The target is the abasic site processing protein YedK from Escherichia coli.

Target sequence: CGRFAQSQTREDYLALLAEDIERDIPYDPEPIGRYNVAPGTKVLLLSERDEHLHLDPVFWGYAPGWWDKPPLINARVETAATSRMFKPLWQHGRAICFADGWFEWKKEGDKKQPFFIYRADGQPIFMAAIGSTPFERGDEAEGFLIVTAAADQGLVDIHDRRPLVLSPEAAREWMRQEISGKEASEIAASGCVPANQFSWHPVSRAVGNVKNQGAELIQPV

Starting minibinder sequence: SFEDLLKMSIEELLEESEKLLAKIKEMADPEDYEIRKNEVERKIKKAKEKGPDALLSELRKFVKFNRRQVAVYERYLQ

This is the structural model for those sequences.
Amino acid sequence: CGRFAQSQTREDYLALLAEDIERDIPYDPEPIGRYNVAPGTKVLLLSERDEHLHLDPVFWGYAPGWWDKPPLINARVETAATSRMFKPLWQHGRAICFADGWFEWKKEGDKKQPFFIYRADGQPIFMAAIGSTPFERGDEAEGFLIVTAAADQGLVDIHDRRPLVLSPEAAREWMRQEISGKEASEIAASGCVPANQFSWHPVSRAVGNVKNQGAELIQPV
Amino acid sequence: SFEDLLKMSIEELLEESEKLLAKIKEMADPEDYEIRKNEVERKIKKAKEKGPDALLSELRKFVKFNRRQVAVYERYLQ
């Protein structure tokens, strides 16, 4: 779970979420247009604060002050709620990283073939994320991680991990500031979109180079 | 670490900043690099006008953030 596409307009993603809360997200009809989003870049991240939904550019990665290794980019759903490193983020820093789909590299002998994985019904995906708040000061925040799970059903043939993709309903619940970490764990378990709702196809190996950013990168080869 | 940054001189921080920018230019997509470079140059110019304490503060922030970005690129990308 180290690459994805976030190419559509902000409204294309937001329209799927319940309108039970006001949004403090300036209107911008321009497509985000990112077809090869890499770790270590700033990513538009959706979260709740001050009774509003906000969309902030946030560093994809996390390394708290006591962590003397390179930043991490994923947190495993199996352990994040109790991990020393991630527990505060699980409790207080839940967010959503919406996307068109994500890339995984399938081992094929000595080579790795990238695949683009997306919802078969054409809806965007809502990946569960945890991060260091406040998000509105991206460079001064310590960043965020994508929550991952074990791959299920057909996805295991590509890679043994997958992002924790939540239904739009579960994604809204995930972001609620008032829920506990235990309630968040229940949402993660019950709201995960199963692998049989995804499709995938091979894509150009050009996607491996983060300097390539064109729309052709998500097209089948 | 951040503690090591507190011991570095302005000259050492500037030298480290140039090394980090060169690595980011080599590894990052061009648009991300240009946005980052322009923002940092603007902040450093303003901090120089305010004096050496402000410049130290901004250089430490720049080096801290960009060391993290380079570390992510080296670990997870090509």

Every structure and effect described here rests on computational prediction, not measurement.

## Mutant 1

Binder Gln69 hydrogen-bonds to the backbone of target Gly40, and binder Arg75 rests against target Pro70. What do Q69L and R75K do together?

They are predicted to be tolerated, and the starting sequence remains the working design. Both new side chains keep the same neighbors, though Leu69 cannot form the hydrogen bond, which suggests that bond is dispensable.

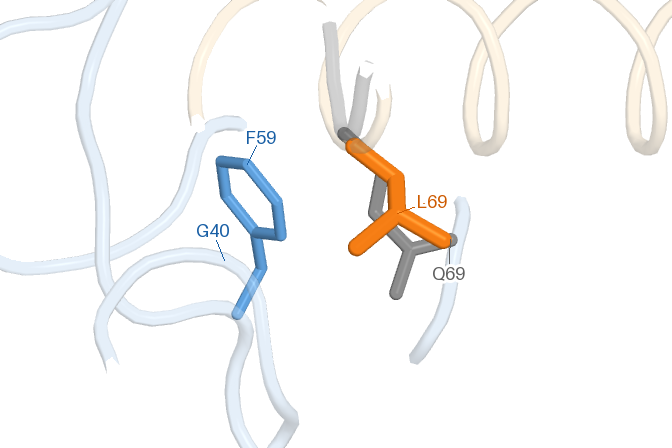
Q69L beside target Gly40 and Phe59, with the old side chain gray, the new one orange and target residues blue. The close-ups each come from a single predicted structure, whose polar contacts are dashed; the description keeps to bonds found in a majority of the models.

## Mutant 2

Binder Lys43 forms a salt bridge with target Asp139, while binder Ala71 touches target Pro70. How do K43R and A71M fare?

The modelled interface improves, and both are kept. Their contacts persist, and binder Arg68 gains hydrogen bonds to the target backbone at Pro64 and Trp67. Methionine may cover the proline ring better than alanine, but neither replacement is tested alone.

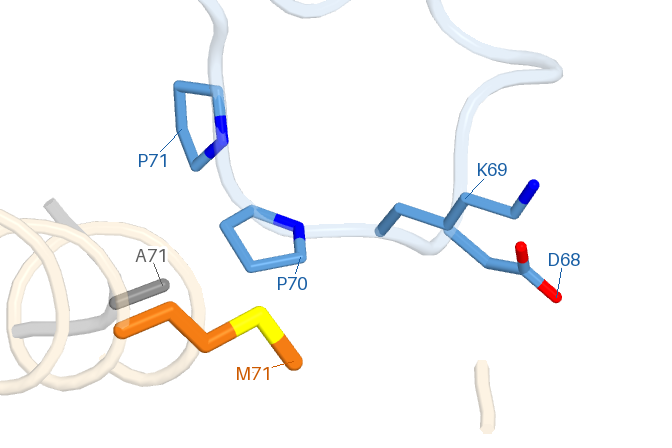
A71M with target Asp68, Lys69, Pro70 and Pro71.

## Mutant 3

Binder Phe2 grazes target Trp67 and Asp68, and binder Arg68 hydrogen-bonds to the target backbone at Ala63, Pro64 and Trp67. What follows from F2P with R68K?

Predicted affinity is lower, so the pair is dropped. Binder Pro2 makes no lasting contact, and Lys68 shifts to target Phe59 and the Ala141 backbone. Either replacement could be responsible, since both give up contact with the same target loop.

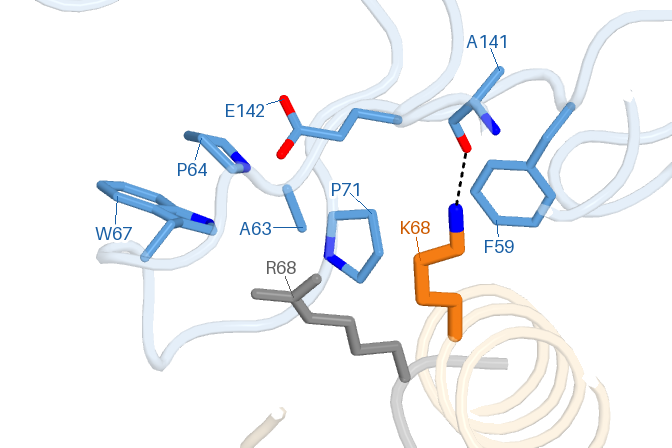
R68K among target Phe59, Ala63, Pro64, Trp67 and Ala141.

## Mutant 4

What if R68I alone removes the binder arginine that bonds to that loop?

The replacement is predicted to be harmless, but is not adopted. Binder Ile68 lies against target Pro71 and Ala141. Nonpolar contact may compensate for the hydrogen bonds, or they may contribute little.

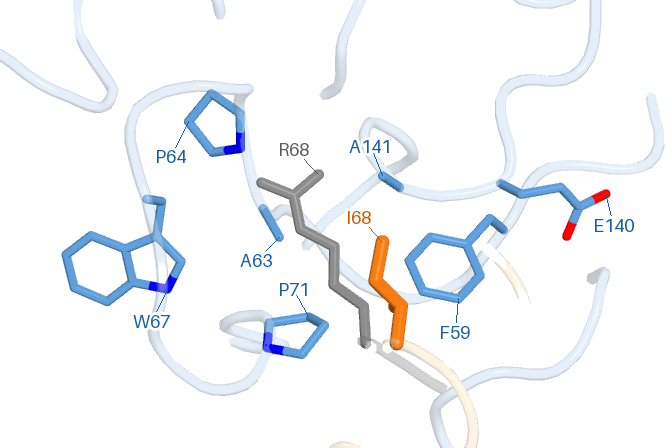
R68I with target Ala63, Pro64, Trp67, Pro71 and Ala141.

## Mutant 5

Binder Tyr76 sits against target Pro39 and Ile73 and hydrogen-bonds to the backbone of target Pro71. How does Y76F compare?

It is predicted to be severely damaging and is rejected. The binder can no longer be placed reliably on the target. Phenylalanine lacks only the hydroxyl, so that group's bond to the target backbone is probably an anchor.

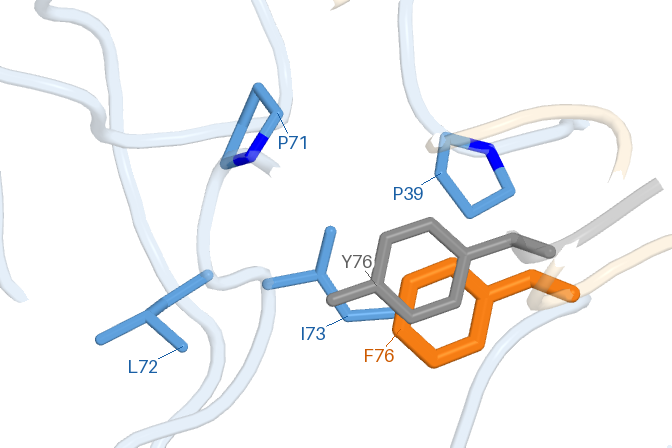
Y76F beside target Pro39, Pro71, Leu72 and Ile73.

## Mutant 6

In the binder's fourth helix, Phe62 has no regular target partner, Arg75 touches target Pro70, and Leu77 meets target Ala38 and Val210. What is the effect of F62I, R75Y and L77Y?

The calculation strongly favors them, and all three join the working design. Ile62 stays off the interface, and Tyr75 lies on target Pro70. Tyr77 keeps leucine's partners and adds target Pro39, hydrogen-bonding to its backbone. Aromatic rings suit proline surfaces, making the tyrosines plausible contributors, though the credit cannot be divided.

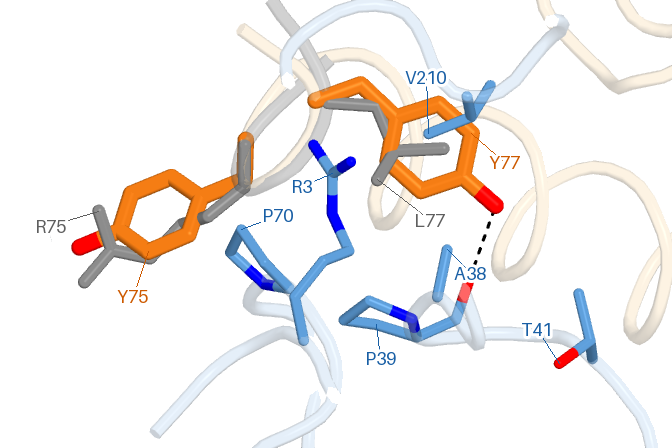
L77Y and R75Y with target Ala38, Pro39, Pro70 and Val210.

## Mutant 7

Binder Lys64 brushes target Gly65, while binder Tyr76 and Tyr77 bond to the target backbone at Pro71 and Pro39. What happens with K64N, Y76P and Y77M?

The modelled interface deteriorates sharply, and the set is discarded. No dependable binding arrangement emerges. Losing both tyrosines is a likely cause, and proline may also distort the helix.

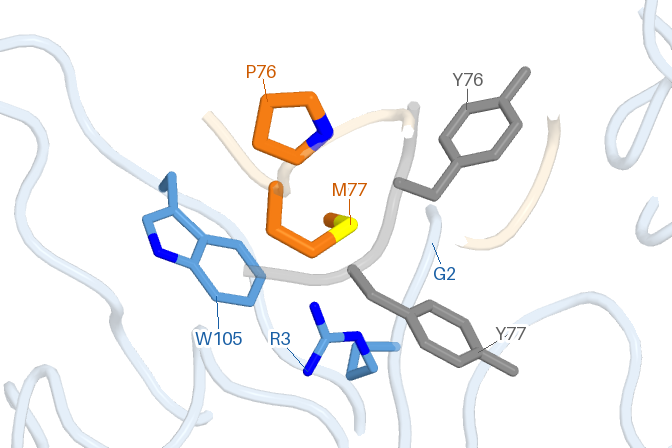
Y77M and Y76P near target Gly2, Arg3 and Trp105, with the old binder laid onto the new pose.

## Mutant 8

Asp29, in a binder loop, lightly contacts target Val210, Lys211 and Gln213. Does D29A matter?

It is predicted to be helpful and is retained. Ala29 makes the same faint contacts, while binder Arg36 gains a salt bridge with target Glu140. The local contacts do not explain the gain, which may be indirect.

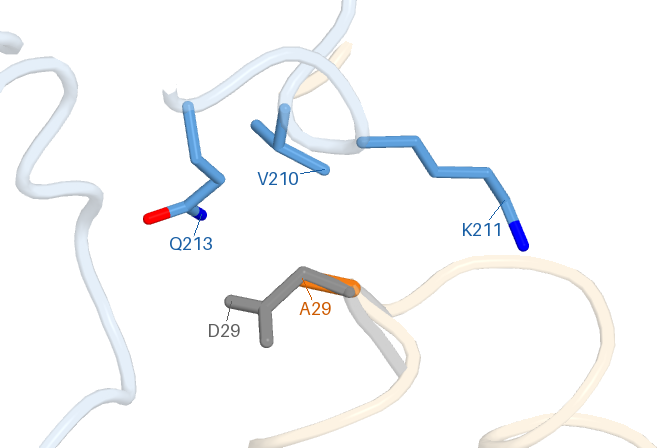
D29A near target Val210, Lys211 and Gln213.

## Mutant 9

Binder Gln69 still bonds to the backbone of target Gly40. What does Q69L do by itself?

Predicted affinity is about the same, so glutamine stays. Leucine loses the bond but touches target Gly40 and Phe59, perhaps an even exchange of polar for nonpolar contact.

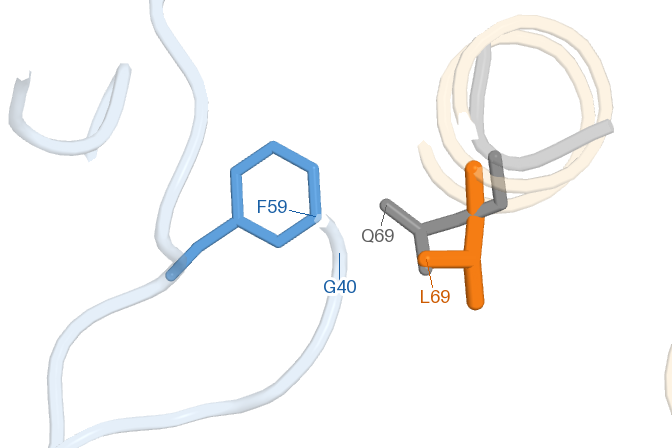
Q69L with target Gly40 and Phe59.

## Mutant 10

Binder Glu39 lies near the similarly charged target Glu140, binder Arg68 bonds to the target loop around Pro64, and binder Val72 meets target Pro39 and Pro71. How do E39Y, R68K and V72F fare?

They are predicted to be very harmful and are dropped. The binder's placement becomes too uncertain to assign contacts. Phenylalanine may be too bulky for the space by the prolines, although the other replacements could contribute.

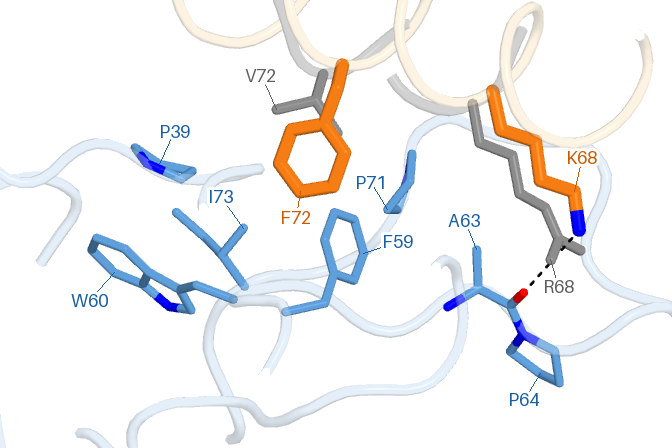
V72F and R68K among target Pro39, Phe59, Ala63, Pro64 and Pro71.

## Mutant 11

Binder Ala29 skims the target around Lys211, and binder Phe65 leans on target Phe59 and Glu140. What comes of A29M with F65N?

The pair is predicted to be tolerated, leaving the working design unchanged. Met29 settles against target Lys211 and Gln213, and Asn65 hydrogen-bonds to target Glu140. These contacts may offset the lost aromatic pairing.

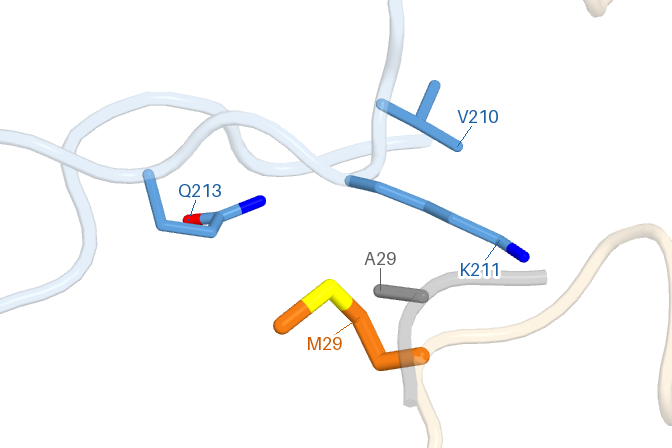
A29M beside target Val210, Lys211 and Gln213.

## Mutant 12

Binder Arg43 pairs with target Glu140, binder Arg60 has no consistent target contact, and binder Val72 touches target Pro39 and Pro71. What do R43K, R60Q and V72T change?

The calculation shows no clear preference, and none is carried forward. Lys43 loses the salt bridge, while Thr72 keeps both prolines and adds target Gly40. Threonine probably fits because it resembles valine in size and branching.

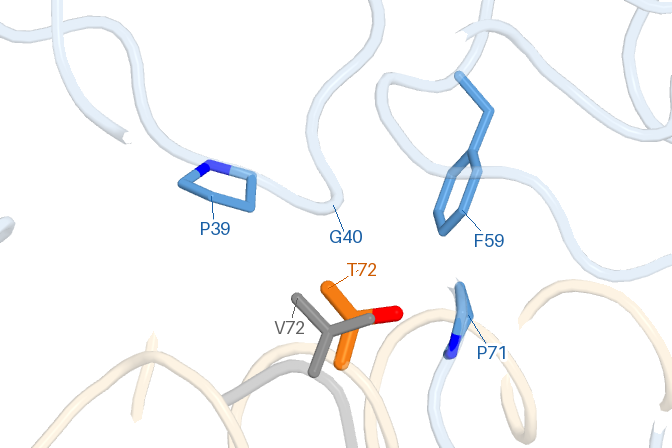
V72T with target Pro39, Gly40, Phe59 and Pro71.

## Mutant 13

With binder Ala29 just reaching target Lys211 and binder Arg68 bonded to the target backbone, how does A29N plus R68K compare?

It is predicted to be harmless, and the working design stands. Asn29 contacts target Lys211 and Gln213, and Lys68 lies along target Phe59 and Pro71. The arginine's hydrogen bonds again appear replaceable.

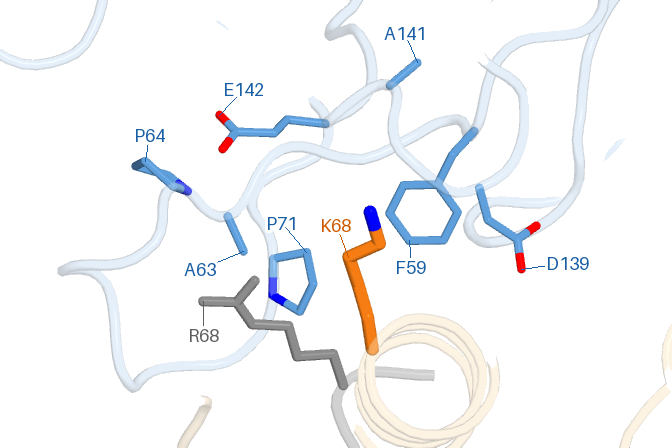
R68K near target Phe59, Ala63, Pro64 and Pro71.

## Mutant 14

Binder Phe2 makes glancing contact with target Gly65, as binder Met27 does with target Val210 and Lys211. What results from F2Y and M27V?

The calculation disfavors them, so neither is kept. Tyr2 has no stable target contact and Val27 remains peripheral, but binder Lys25 and Glu26 lose their backbone hydrogen bonds to target Lys211. Valine, a poorer helix former, may shift the end of the second helix, though its effect is not isolated.

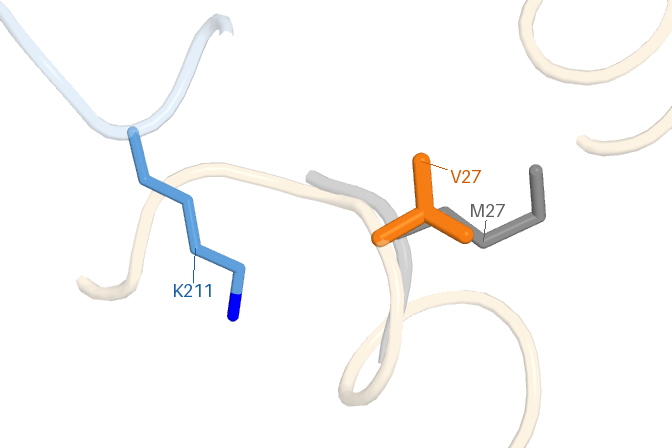
M27V beside target Lys211.

## Mutant 15

Binder Arg68 bonds to the target loop around Pro64, and binder Met71 covers target Lys69 and Pro70. What is the effect of R68I with M71T?

The modelled interface holds roughly level, and the pair is not adopted. Ile68 touches target Pro71, and Thr71 retains target Pro70. Smaller side chains seem adequate here while they still reach the prolines.

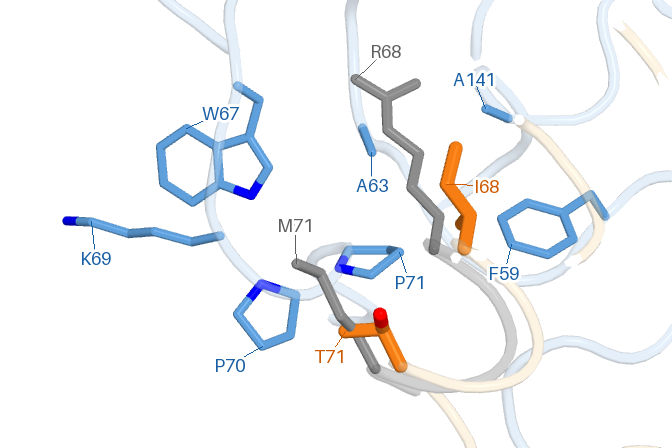
R68I and M71T with target Ala63, Lys69, Pro70 and Pro71.

## Mutant 16

Glu15, in the binder's second helix, has no persistent target partner, while binder Val72 meets target Pro39 and Pro71. How do E15A and V72T fare?

They are predicted to be advantageous, and both enter the working design. Ala15 remains off the interface, and Thr72 touches only target Pro39, so the contacts offer no explanation. V72T also appears in the neutral mutant 12, and neither replacement can take sole credit.

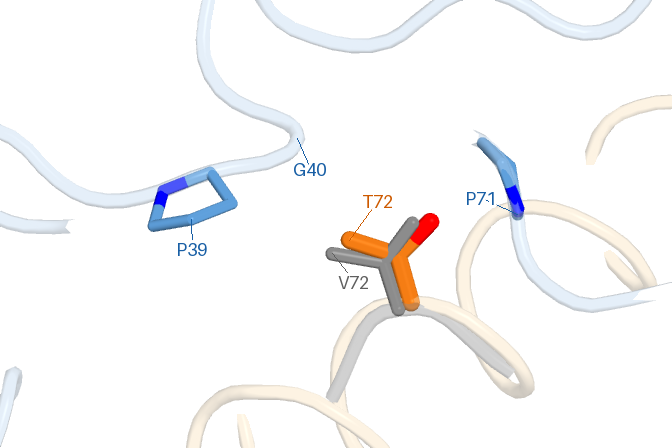
V72T beside target Pro39, Gly40 and Pro71.

## Mutant 17

Arg36, in the binder's third helix, forms a salt bridge with target Glu140. What does R36Y do?

Predicted affinity is lower, and arginine stays. Tyr36 turns to target Phe59. Binder Arg43 also loses its bridge to target Glu140, and binder Lys25 and Ala28 lose backbone bonds to target Lys211. A positive charge here probably helps position the binder against the acidic patch.

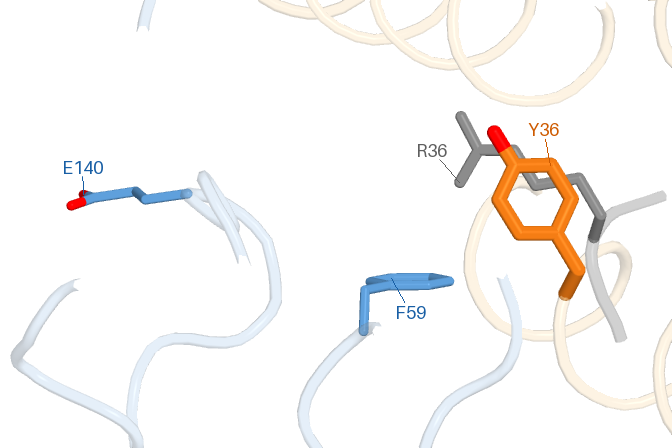
R36Y with target Phe59 and Glu140.

## Mutant 18

Binder Arg60 lacks a regular target contact, binder Arg68 bonds to the target backbone, and binder Thr72 rests on target Pro39. What follows from R60Q, R68K and T72M?

The modelled interface deteriorates, and the set is rejected. Lys68 moves to target Phe59 and Pro71, while Met72 spreads across target Pro39, Gly40, Phe59, Gly61 and Pro71. Backbone bonds from binder Lys25 and Ala28 to target Lys211 disappear. Since R60Q and R68K each occur in a neutral mutant, crowding by methionine is a reasonable but unproven explanation.

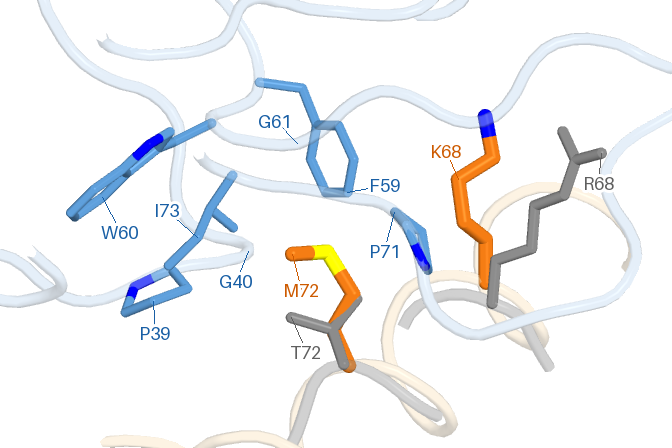
T72M and R68K among target Pro39, Gly40, Phe59, Gly61 and Pro71.

## What the predictions favor

The best design is mutant 16, which carries E15A, D29A, K43R, F62I, A71M, V72T, R75Y and L77Y. The calculation favors it over the start by a large margin.

Final sequence: SFEDLLKMSIEELLAESEKLLAKIKEMAAPEDYEIRKNEVERRIKKAKEKGPDALLSELRKIVKFNRRQVMTYEYYYQ

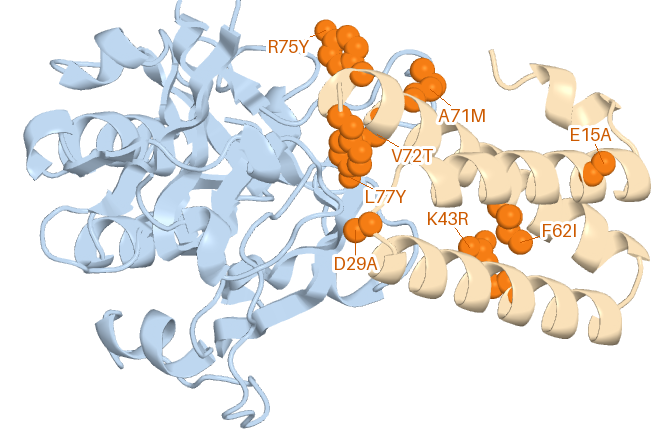
The final complex, with the target pale blue, the binder pale orange and side chains that differ from the start as orange spheres.

The predictions favor a binder whose fourth helix lays tyrosines against YedK's proline-bearing loops. The clearest requirement is binder Tyr76, with its ring on target Pro39 and Ile73 and its hydroxyl bonded to the Pro71 backbone. Binder Tyr75 and Tyr77 belong to the most strongly favored combination, the first covering target Pro70 and the second bonding to the backbone of target Pro39.

Binder position 72 suits a compact side chain such as valine or threonine, whereas positions 65, 68, 69 and 71 accept some variety. Beyond that helix, the predictions favor arginine at binder position 36 facing target Glu140, alanine over aspartate at binder position 29, and a binder backbone at positions 25 to 28 that can bond to target Lys211.

The replacements to avoid are those that remove the binder's Tyr76 hydroxyl or Arg36 charge. Bulky residues at binder position 72, replacements of binder Phe2, and M27V also warrant caution, though they appear only in disfavored combinations and never alone.